Engineer: The target is zebrafish (Danio rerio) protein canopy-1, with this sequence: KKDEALYCSACMAIADEINYSISQTDPKKMIHVGGFRLKPDGSLTDKKVPLARSETYLTELLEEVCKSMSDYALYENPDTKEKSYKRFAPRDNDGGNFPDFKNFKFDGPESSSALKFACESIVEELEDDIISLFASDSDHVAKTLCSEVSDHCKSSVFQHSEL

The starting binder is this nanobody: EVQLLESGGGEVQPGGSLRLSCAASGFLVSDYRMSWYRQAPGKQREWVSVISALGHTAYAESVKGRFTISRDNAKNTLYLQMSSLRAEDTAVYYCTSDQYDLEYGPKAVKYWGQGTLVTVKP

Structure prediction before any mutation:
């Protein structure tokens, strides 16, 4: 009975907000972790990791991530009429690649509060998975979290166009 | 109890300025997304501006560069500073807040003020 578009958008927004927050940290800040070494097969050493990939940092980030849903609004794709929740508030590094504001729906009952509620539900459900994926610096975290570890998004959401 | 009370409307000449205020009670303006809407006579209500709980703003194209949304957390008040006013800005302006209705579970609700009339003389 969940709104699939709402929960998929919330899940993807969580991953996007965390990626952005990590990108805003000093990559030179490192901490030591366990005694793992570089294996002969090229596996990652965990001798030092960025602070932004530490469990402490990621846990604290998750405590605040759902407040960011206030920067999102319902968006209707003008060609397909598909609805999703997108940021209306640009980031400093968006490069001008920003959705047309006339396609955002600020009226009606859809609101950032619904997205925030969905975000909080997902964080409660998946906190350990989120931390594990970001701490390991996995590729494709949104796809893994939202369509593989959970079913909030259908796998087709992450298929790129055939271009 | 959530209440939104607009004020500051009135008559103004083209090119003039007004500042609208929306006094909020029952919640903190810093906790929720807040918006201004307007409705001109005989037209549909339209979105004017939004400020997120994080302080980020957006504006309808028709008012961008002329209107500024802001809030004063100490006074728990939302503002719309309007400048370079035009006849087409004549409308009733409404303040809104996007919240939850906890009485019936976590359900999104938009609260509205009563509106304040802005008239820009031709």
């Amino acid at each position: 009975k969940k709104d699939e578009a709402l929960y998929c958008s919330a899940c993807m927004a969580i991953a996007d907000e965390i990626n952005y927050s990590i990108s805003q940290t000093d990559p030179k800040k490192m901490i030591h972790v366990g005694g793992f070494r570089l294996k002969p097969d090229g596996s990652l050493t965990d001798k030092k990791v960025p602070l932004a990939r530490s469990e402490t940092y990621l846990t604290e980030l998750l405590e605040e991530v759902c407040k960011s849903m206030s920067d999102y609004a319902l968006y209707e794709n003008p060609d397909t009429k598909e609805k999703s929740y997108k940021r209306f508030a640009p980031r400093d590094n968006d490069g001008g690649n920003f959705p047309d504001f006339k396609n955002f729906k600020f009226d009606g009952p859809e609101s950032s509060s619904a997205l925030k509620f969905a975000c909080e539900s997902i964080v409660e459900e998946l906190e350990d998975d989120i931390i594990s994926l970001f701490a390991s610096d996995s590729d494709h975290v949104a796809k893994t979290l939202c369509s593989e570890v959970s079913d909030h998004c259908k796998s087709s959401v992450f298929q790129h166009s055939e271009l | 109890e959530v209440q939104l009370l607009e004020s500051g409307g009135g008559e103004v000449q083209p090119g003039g300025s007004l500042r609208l205020s929306c006094a909020a009670s029952g919640f903190l303006v810093s906790d929720y997304r807040m918006s201004w809407y307007r409705q001109a006579p005989g037209k549909q209500r339209e979105w004017v501006s939004v400020i997120s709980a994080l302080g980020h703003t957006a504006y309808a194209e028709s008012v961008k560069g002329r209107f500024t949304i802001s809030r004063d957390n100490a006074k728990n008040t939302l503002y719309l500073q309007m400048s370079s006013l035009r006849a087409e800005d004549t409308a009733v302006y409404y303040c809104t807040s996007d919240q939850y209705d906890l009485e019936y579970g976590p359900k999104a609700v938009k609260y509205w003020g009563q509106g304040t009339l802005v008239t820009v003389k031709p």

Analyst: None of these binders has been made or tested; all structures and binding effects are predictions.

Engineer: Numbering sequentially along each chain, the binder's Val50, in CDR2, rests against the target's Phe88 and Phe106. What does Val50Phe do?

Analyst: It is predicted to diminish binding, so the starting design remains our reference, the best so far and the basis for each new mutant. The mutant cannot be placed reliably on the target. Probably the space beside those two rings is too tight for a third.

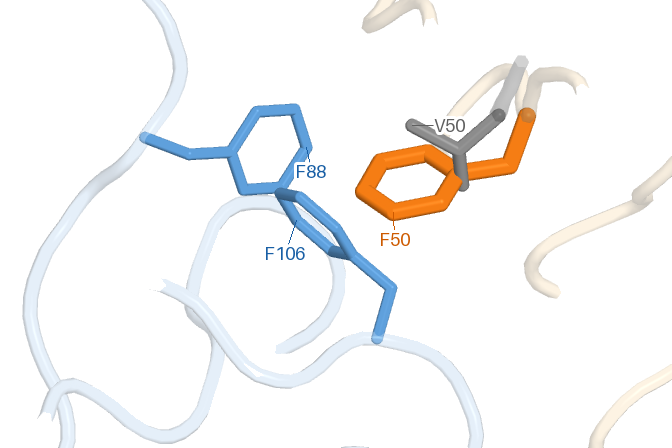
Val50Phe near target Phe88 and Phe106, with the old side chain gray, the new one orange and target residues blue. Each close-up shows one of several predicted models, with close polar atoms joined by dashes; the description keeps to bonds found in a majority of the models.

Engineer: Tyr32, in the binder's CDR1, makes no lasting contact with the target. How does Tyr32Ala fare?

Analyst: It ranks about level with the reference and is not kept. Alanine makes no lasting contact either. Binder Arg33 gains a contact with target Phe106, and binder Asp98 and Tyr100 with target Ser112, without net benefit. The ring seems dispensable for the interface.

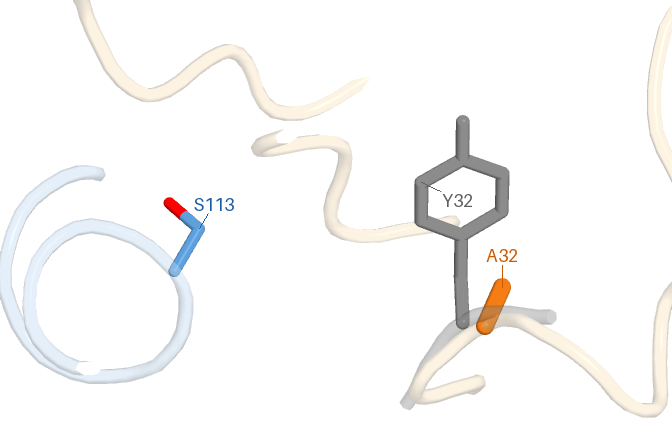
Tyr32Ala, shown with target Ser113.

Engineer: In CDR3, Ala108 touches the target's Ala114. What about Ala108Tyr?

Analyst: The predicted effect is probably negative, so alanine stays. Tyrosine hydrogen-bonds to target Asp3 and lies against Leu6, Pro109, Ser111 and Ala114, but binder Pro106 loses its contact with target Phe117. The ring may gain its contacts by displacing the loop.

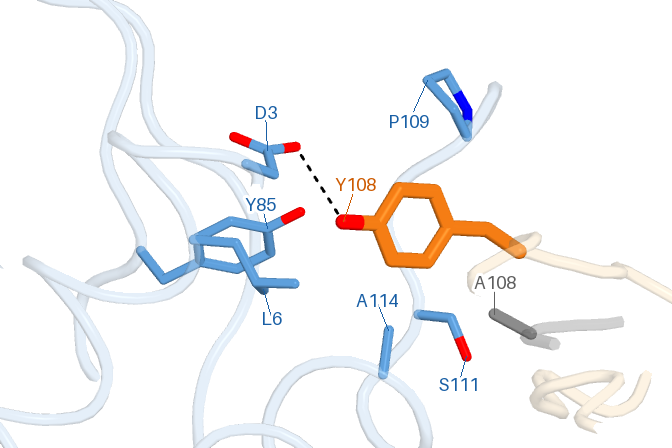
Ala108Tyr among target Asp3, Leu6, Pro109, Ser111 and Ala114.

Engineer: Ser52 of CDR2 sits against target Ser70 and Asp71, hydrogen-bonding to the latter. What happens with Ser52Asn?

Analyst: Predicted affinity decreases sharply, and no dependable binding arrangement emerges. Asparagine can also form hydrogen bonds, so the likely trouble is its extra size at a close-fitting spot.

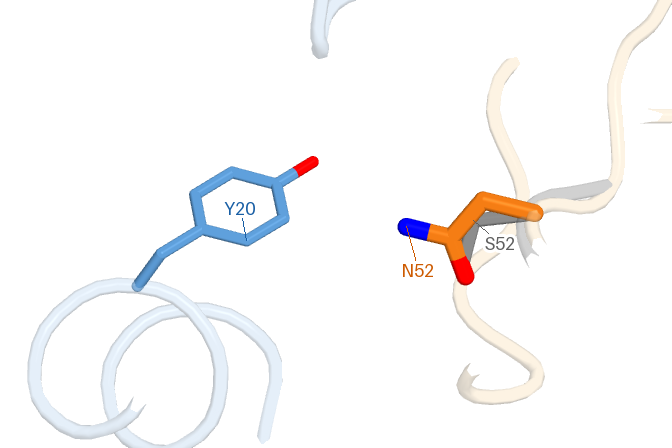
Ser52Asn with target Tyr20, the old binder overlaid on the new pose.

Engineer: Lys110, in CDR3, hydrogen-bonds to the backbone of target Phe106 and touches Asp107. And Lys110Thr?

Analyst: That is predicted to boost binding greatly, and the mutant becomes the reference. Threonine still touches target Asp107 but bonds to the backbone of target Gly108. Binder Arg33 now packs against target Phe106 and bonds to its backbone, while binder Tyr37 gains a hydrogen bond to target Asp107. Lysine looks a natural neighbor for aspartate, yet a shorter side chain may let the surrounding residues settle closer.

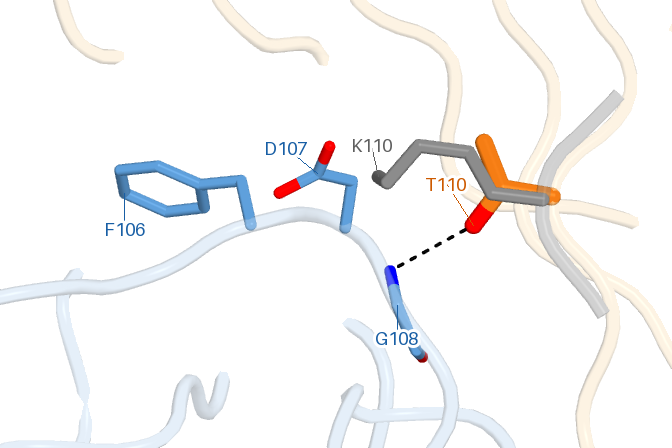
Lys110Thr beside target Phe106, Asp107 and Gly108.

Engineer: Arg33 of CDR1 now hydrogen-bonds to target Ser112 and the backbones of Tyr72 and Phe106, and leans on Phe88, Phe106 and Ser112. How does Arg33Gln compare?

Analyst: It ranks higher, so the reference now carries both Lys110Thr and Arg33Gln. Glutamine gives up the aromatic contacts and bonds to target Ser112 and the backbones of Ser70 and Tyr72. Binder Ala108 also gains a backbone-to-backbone hydrogen bond with target Pro109. A neutral amide, able to both donate and accept hydrogen bonds, plausibly suits this uncharged polar patch better.

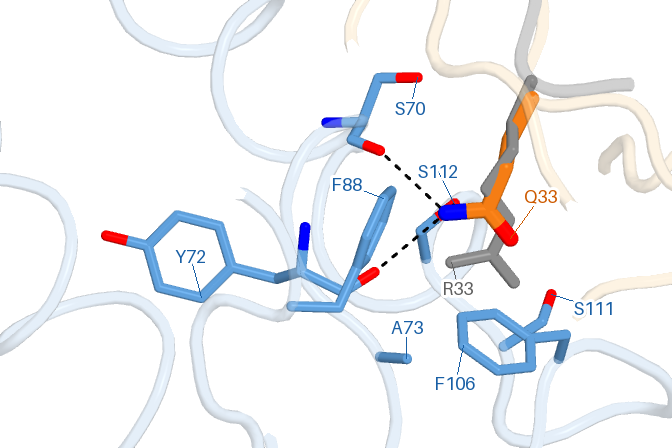
Arg33Gln among target Ser70, Tyr72, Phe88, Phe106 and Ser112.

Engineer: Ala58 in CDR2 meets the target's Phe88 and Phe101. What comes of Ala58Val?

Analyst: The calculation disfavors it. Valine meets the same rings, but contacts vanish elsewhere, including binder Trp47 with target Phe101 and binder Ala108 with target Pro109. The added bulk may prop the surfaces apart.

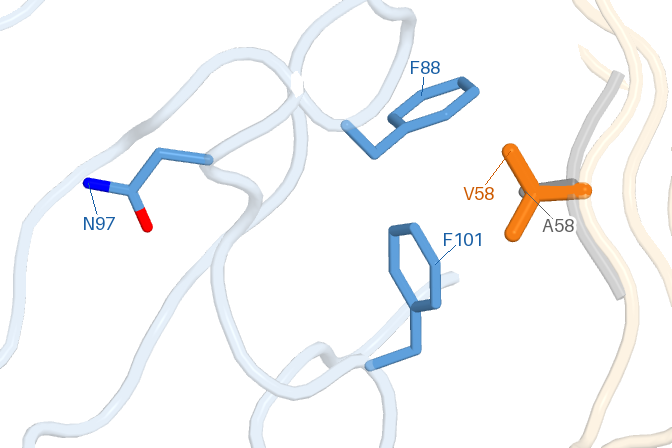
Ala58Val with target Phe88, Asn97 and Phe101.

Engineer: Back at binder Ser52, next to target Ser70 and Asp71, what does Ser52Tyr give?

Analyst: A strongly negative predicted effect, with no trustworthy model of the complex. Tyrosine retains a hydroxyl but holds it much farther out. Together with the asparagine result, this suggests there is room only for something small.

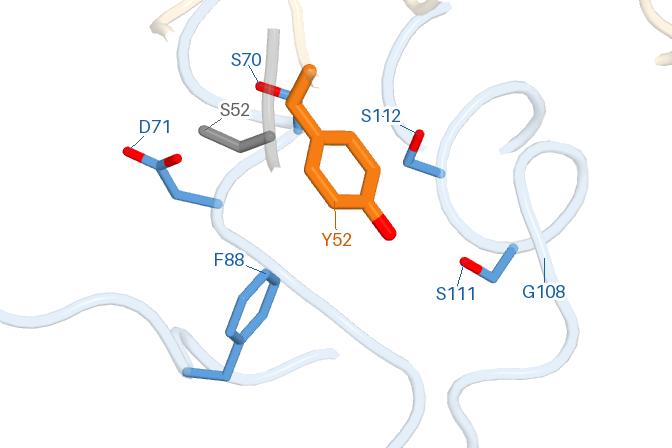
Ser52Tyr near target Ser70, Asp71, Phe88 and Ser112.

Engineer: His56 of CDR2 hydrogen-bonds to target Asp71 and contacts both it and Ala89. What about His56Asn?

Analyst: Predicted affinity is essentially unchanged, and histidine stays. Asparagine reproduces those contacts, so the ring itself seems unnecessary. Elsewhere, binder Arg45 gains a salt bridge to target Asp107, and binder Tyr100 loses touch with target Ser113.

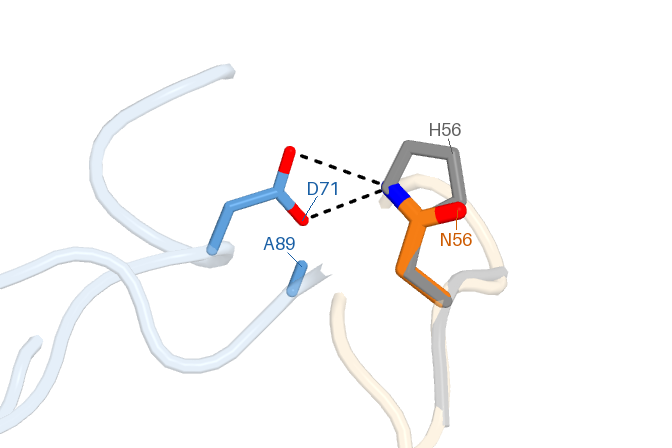
His56Asn beside target Asp71 and Ala89.

Engineer: Gly105, in CDR3, only grazes the target's Phe117. How does Gly105Leu do?

Analyst: It ranks far lower, and its position on the target becomes uncertain. So faint a contact does not explain the loss. Glycine allows backbone angles that other residues resist, and the loop may depend on them.

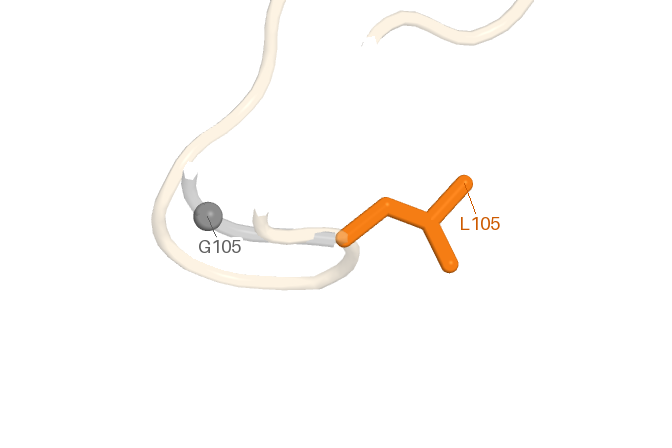
Gly105Leu, with the old binder superimposed on the new pose.

Engineer: Binder His56, again, bonds to target Asp71 and touches Ala89. What is the result of His56Lys?

Analyst: It is predicted to diminish binding severely, leaving no convincing docked structure. A positive charge near aspartate is evidently not enough. Histidine and asparagine both offer a hydrogen-bond donor at short reach, whereas long, flexible lysine may overshoot.

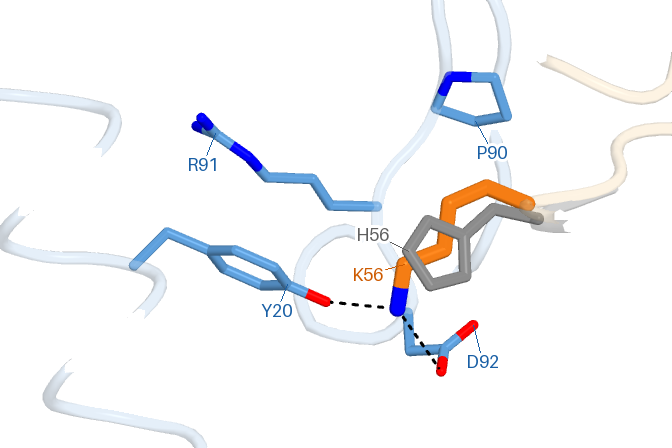
His56Lys with target Tyr20, Pro90, Arg91 and Asp92, the old binder overlaid on the new pose.

Engineer: The binder's Gln33 bonds to target Ser112 and the backbones of Ser70 and Tyr72. And Gln33Asp?

Analyst: The calculation heavily disfavors it and finds no reliable fit. Aspartate is shorter, negatively charged and, unlike glutamine or arginine, has no side-chain donor for backbone carbonyls. Any of these could be responsible.

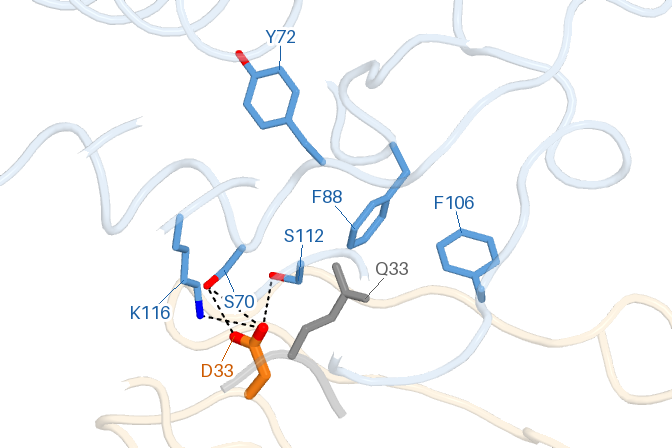
Gln33Asp among target Ser70, Tyr72, Ser112 and Lys116.

Engineer: Lys107 of CDR3 lies against the target's Pro109. What does Lys107Met do?

Analyst: Predicted affinity decreases a great deal, and the binding mode is unresolved. The contact alone doesn't explain this, since methionine could also pack against proline. Lysine's charge or preference for water may matter to the loop.

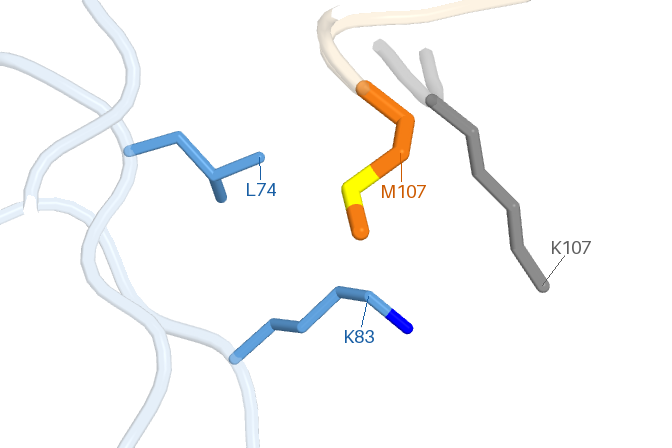
Lys107Met with target Leu74 and Lys83, the old binder superimposed on the new pose.

Engineer: What about Gln33Trp, replacing the binder's amide that bonds to target Ser70, Tyr72 and Ser112?

Analyst: That mutant ranks much lower, with no well-defined complex. Arginine is large too but can bend; a rigid indole probably neither fits nor reproduces glutamine's hydrogen bonds.

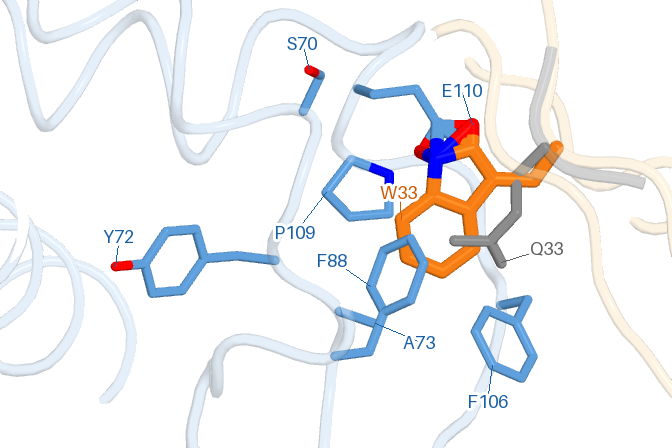
Gln33Trp among target Ser70, Tyr72, Phe88 and Phe106.

Engineer: Pro106 in CDR3 rests on target Phe117. How does Pro106Ile compare?

Analyst: The predicted effect is about neutral, so proline stays. Isoleucine covers the same ring, while other contacts shift both ways: binder Ala108 reaches target Ser111, for example, and binder Lys107 leaves target Pro109. Nonpolar surface seems to count for more here than proline's rigidity.

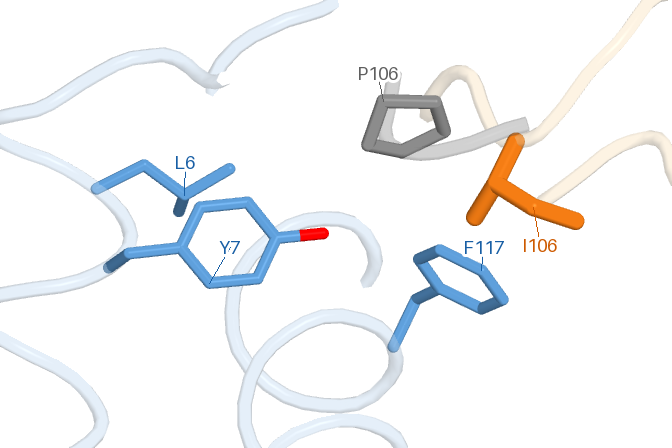
Pro106Ile near target Leu6, Tyr7 and Phe117.

Engineer: And Pro106Val, at that same contact with target Phe117?

Analyst: It is neither favored nor disfavored to any clear degree, and the reference stands. Valine keeps the contact. Binder Tyr100 gains a hydrogen bond to the backbone of target Ser113, while binder Ala108 loses its bond to target Pro109. Modest nonpolar side chains appear interchangeable here.

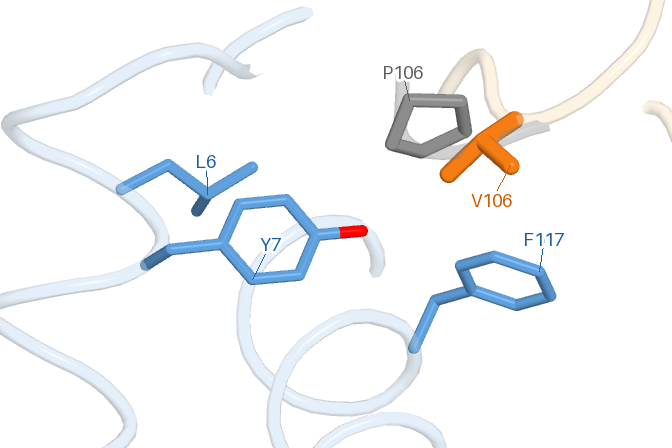
Pro106Val near target Leu6, Tyr7 and Phe117.

Engineer: Returning to binder Lys107, which touches target Pro109, what happens with Lys107Phe?

Analyst: It is predicted to diminish binding greatly, and the binder finds no credible placement. Aromatic rings often stack well on proline, but both hydrophobic replacements fare badly. That hints at a need for charge or polarity that the contacts don't reveal.

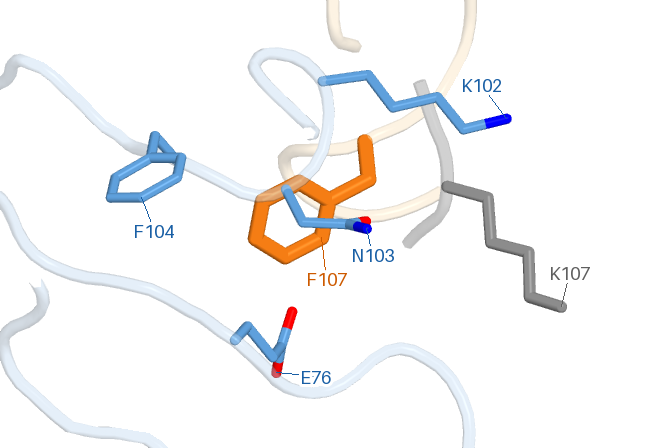
Lys107Phe with target Glu76, Lys102, Asn103 and Phe104, the old binder overlaid on the new pose.

Engineer: Tyr100 of CDR3 contacts target Ser113 and Phe117 and hydrogen-bonds to Glu120. What does Tyr100Ile give?

Analyst: Predicted affinity increases slightly, making this the reference. Isoleucine retains only the contact with target Phe117, so the contacts don't account for the gain. Perhaps a compact hydrophobic group is enough, and the hydrogen bond adds little in competition with water.

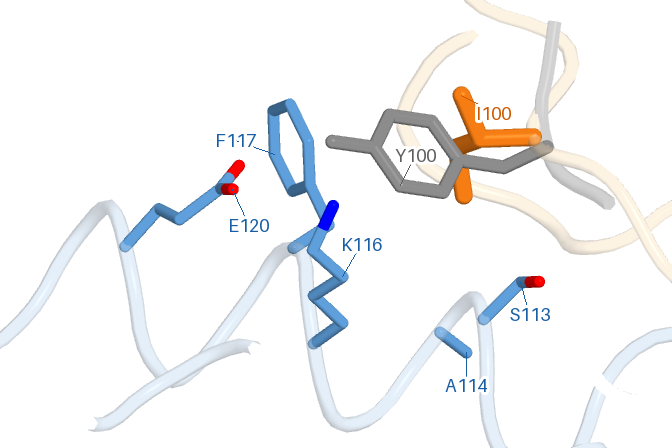
Tyr100Ile with target Ser113, Phe117 and Glu120.

Engineer: Which design comes out best overall?

Analyst: The one carrying Arg33Gln, Tyr100Ile and Lys110Thr, which ranks far higher than the start and has a confidently predicted interface. Its sequence is: EVQLLESGGGEVQPGGSLRLSCAASGFLVSDYQMSWYRQAPGKQREWVSVISALGHTAYAESVKGRFTISRDNAKNTLYLQMSSLRAEDTAVYYCTSDQIDLEYGPKAVTYWGQGTLVTVKP

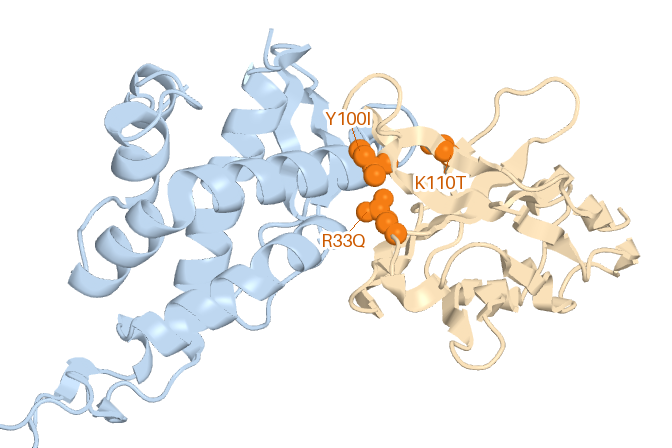
The whole final complex, with the target pale blue, the binder pale orange and the side chains that differ from the start as orange spheres.

Engineer: What does this target want from a binder?

Analyst: The predictions favor well-fitted polar groups alongside modest hydrophobic packing. Around target Ser70, Asp71 and Tyr72, they favor glutamine at binder position 33, a small serine at 52, and histidine or asparagine at 56. At the target's Asp107 and Gly108, they prefer threonine to lysine at binder position 110, the largest gain, with framework Tyr37 and Trp112 also meeting Asp107.

The target's Phe88, Phe101 and Phe106 are covered by binder Trp47, Val50 and Ala58, the latter two best kept small. Target Phe117 is met by binder Ile100, Leu102 and Pro106, where isoleucine or valine can stand in for the proline.

The predictions argue against extra bulk at binder positions 50, 52, 58 and probably 108, aspartate or tryptophan at 33, lysine at 56, leucine in place of Gly105, and hydrophobic replacements for Lys107. On this surface, they reward fit more consistently than added contacts or an apparent match of charges.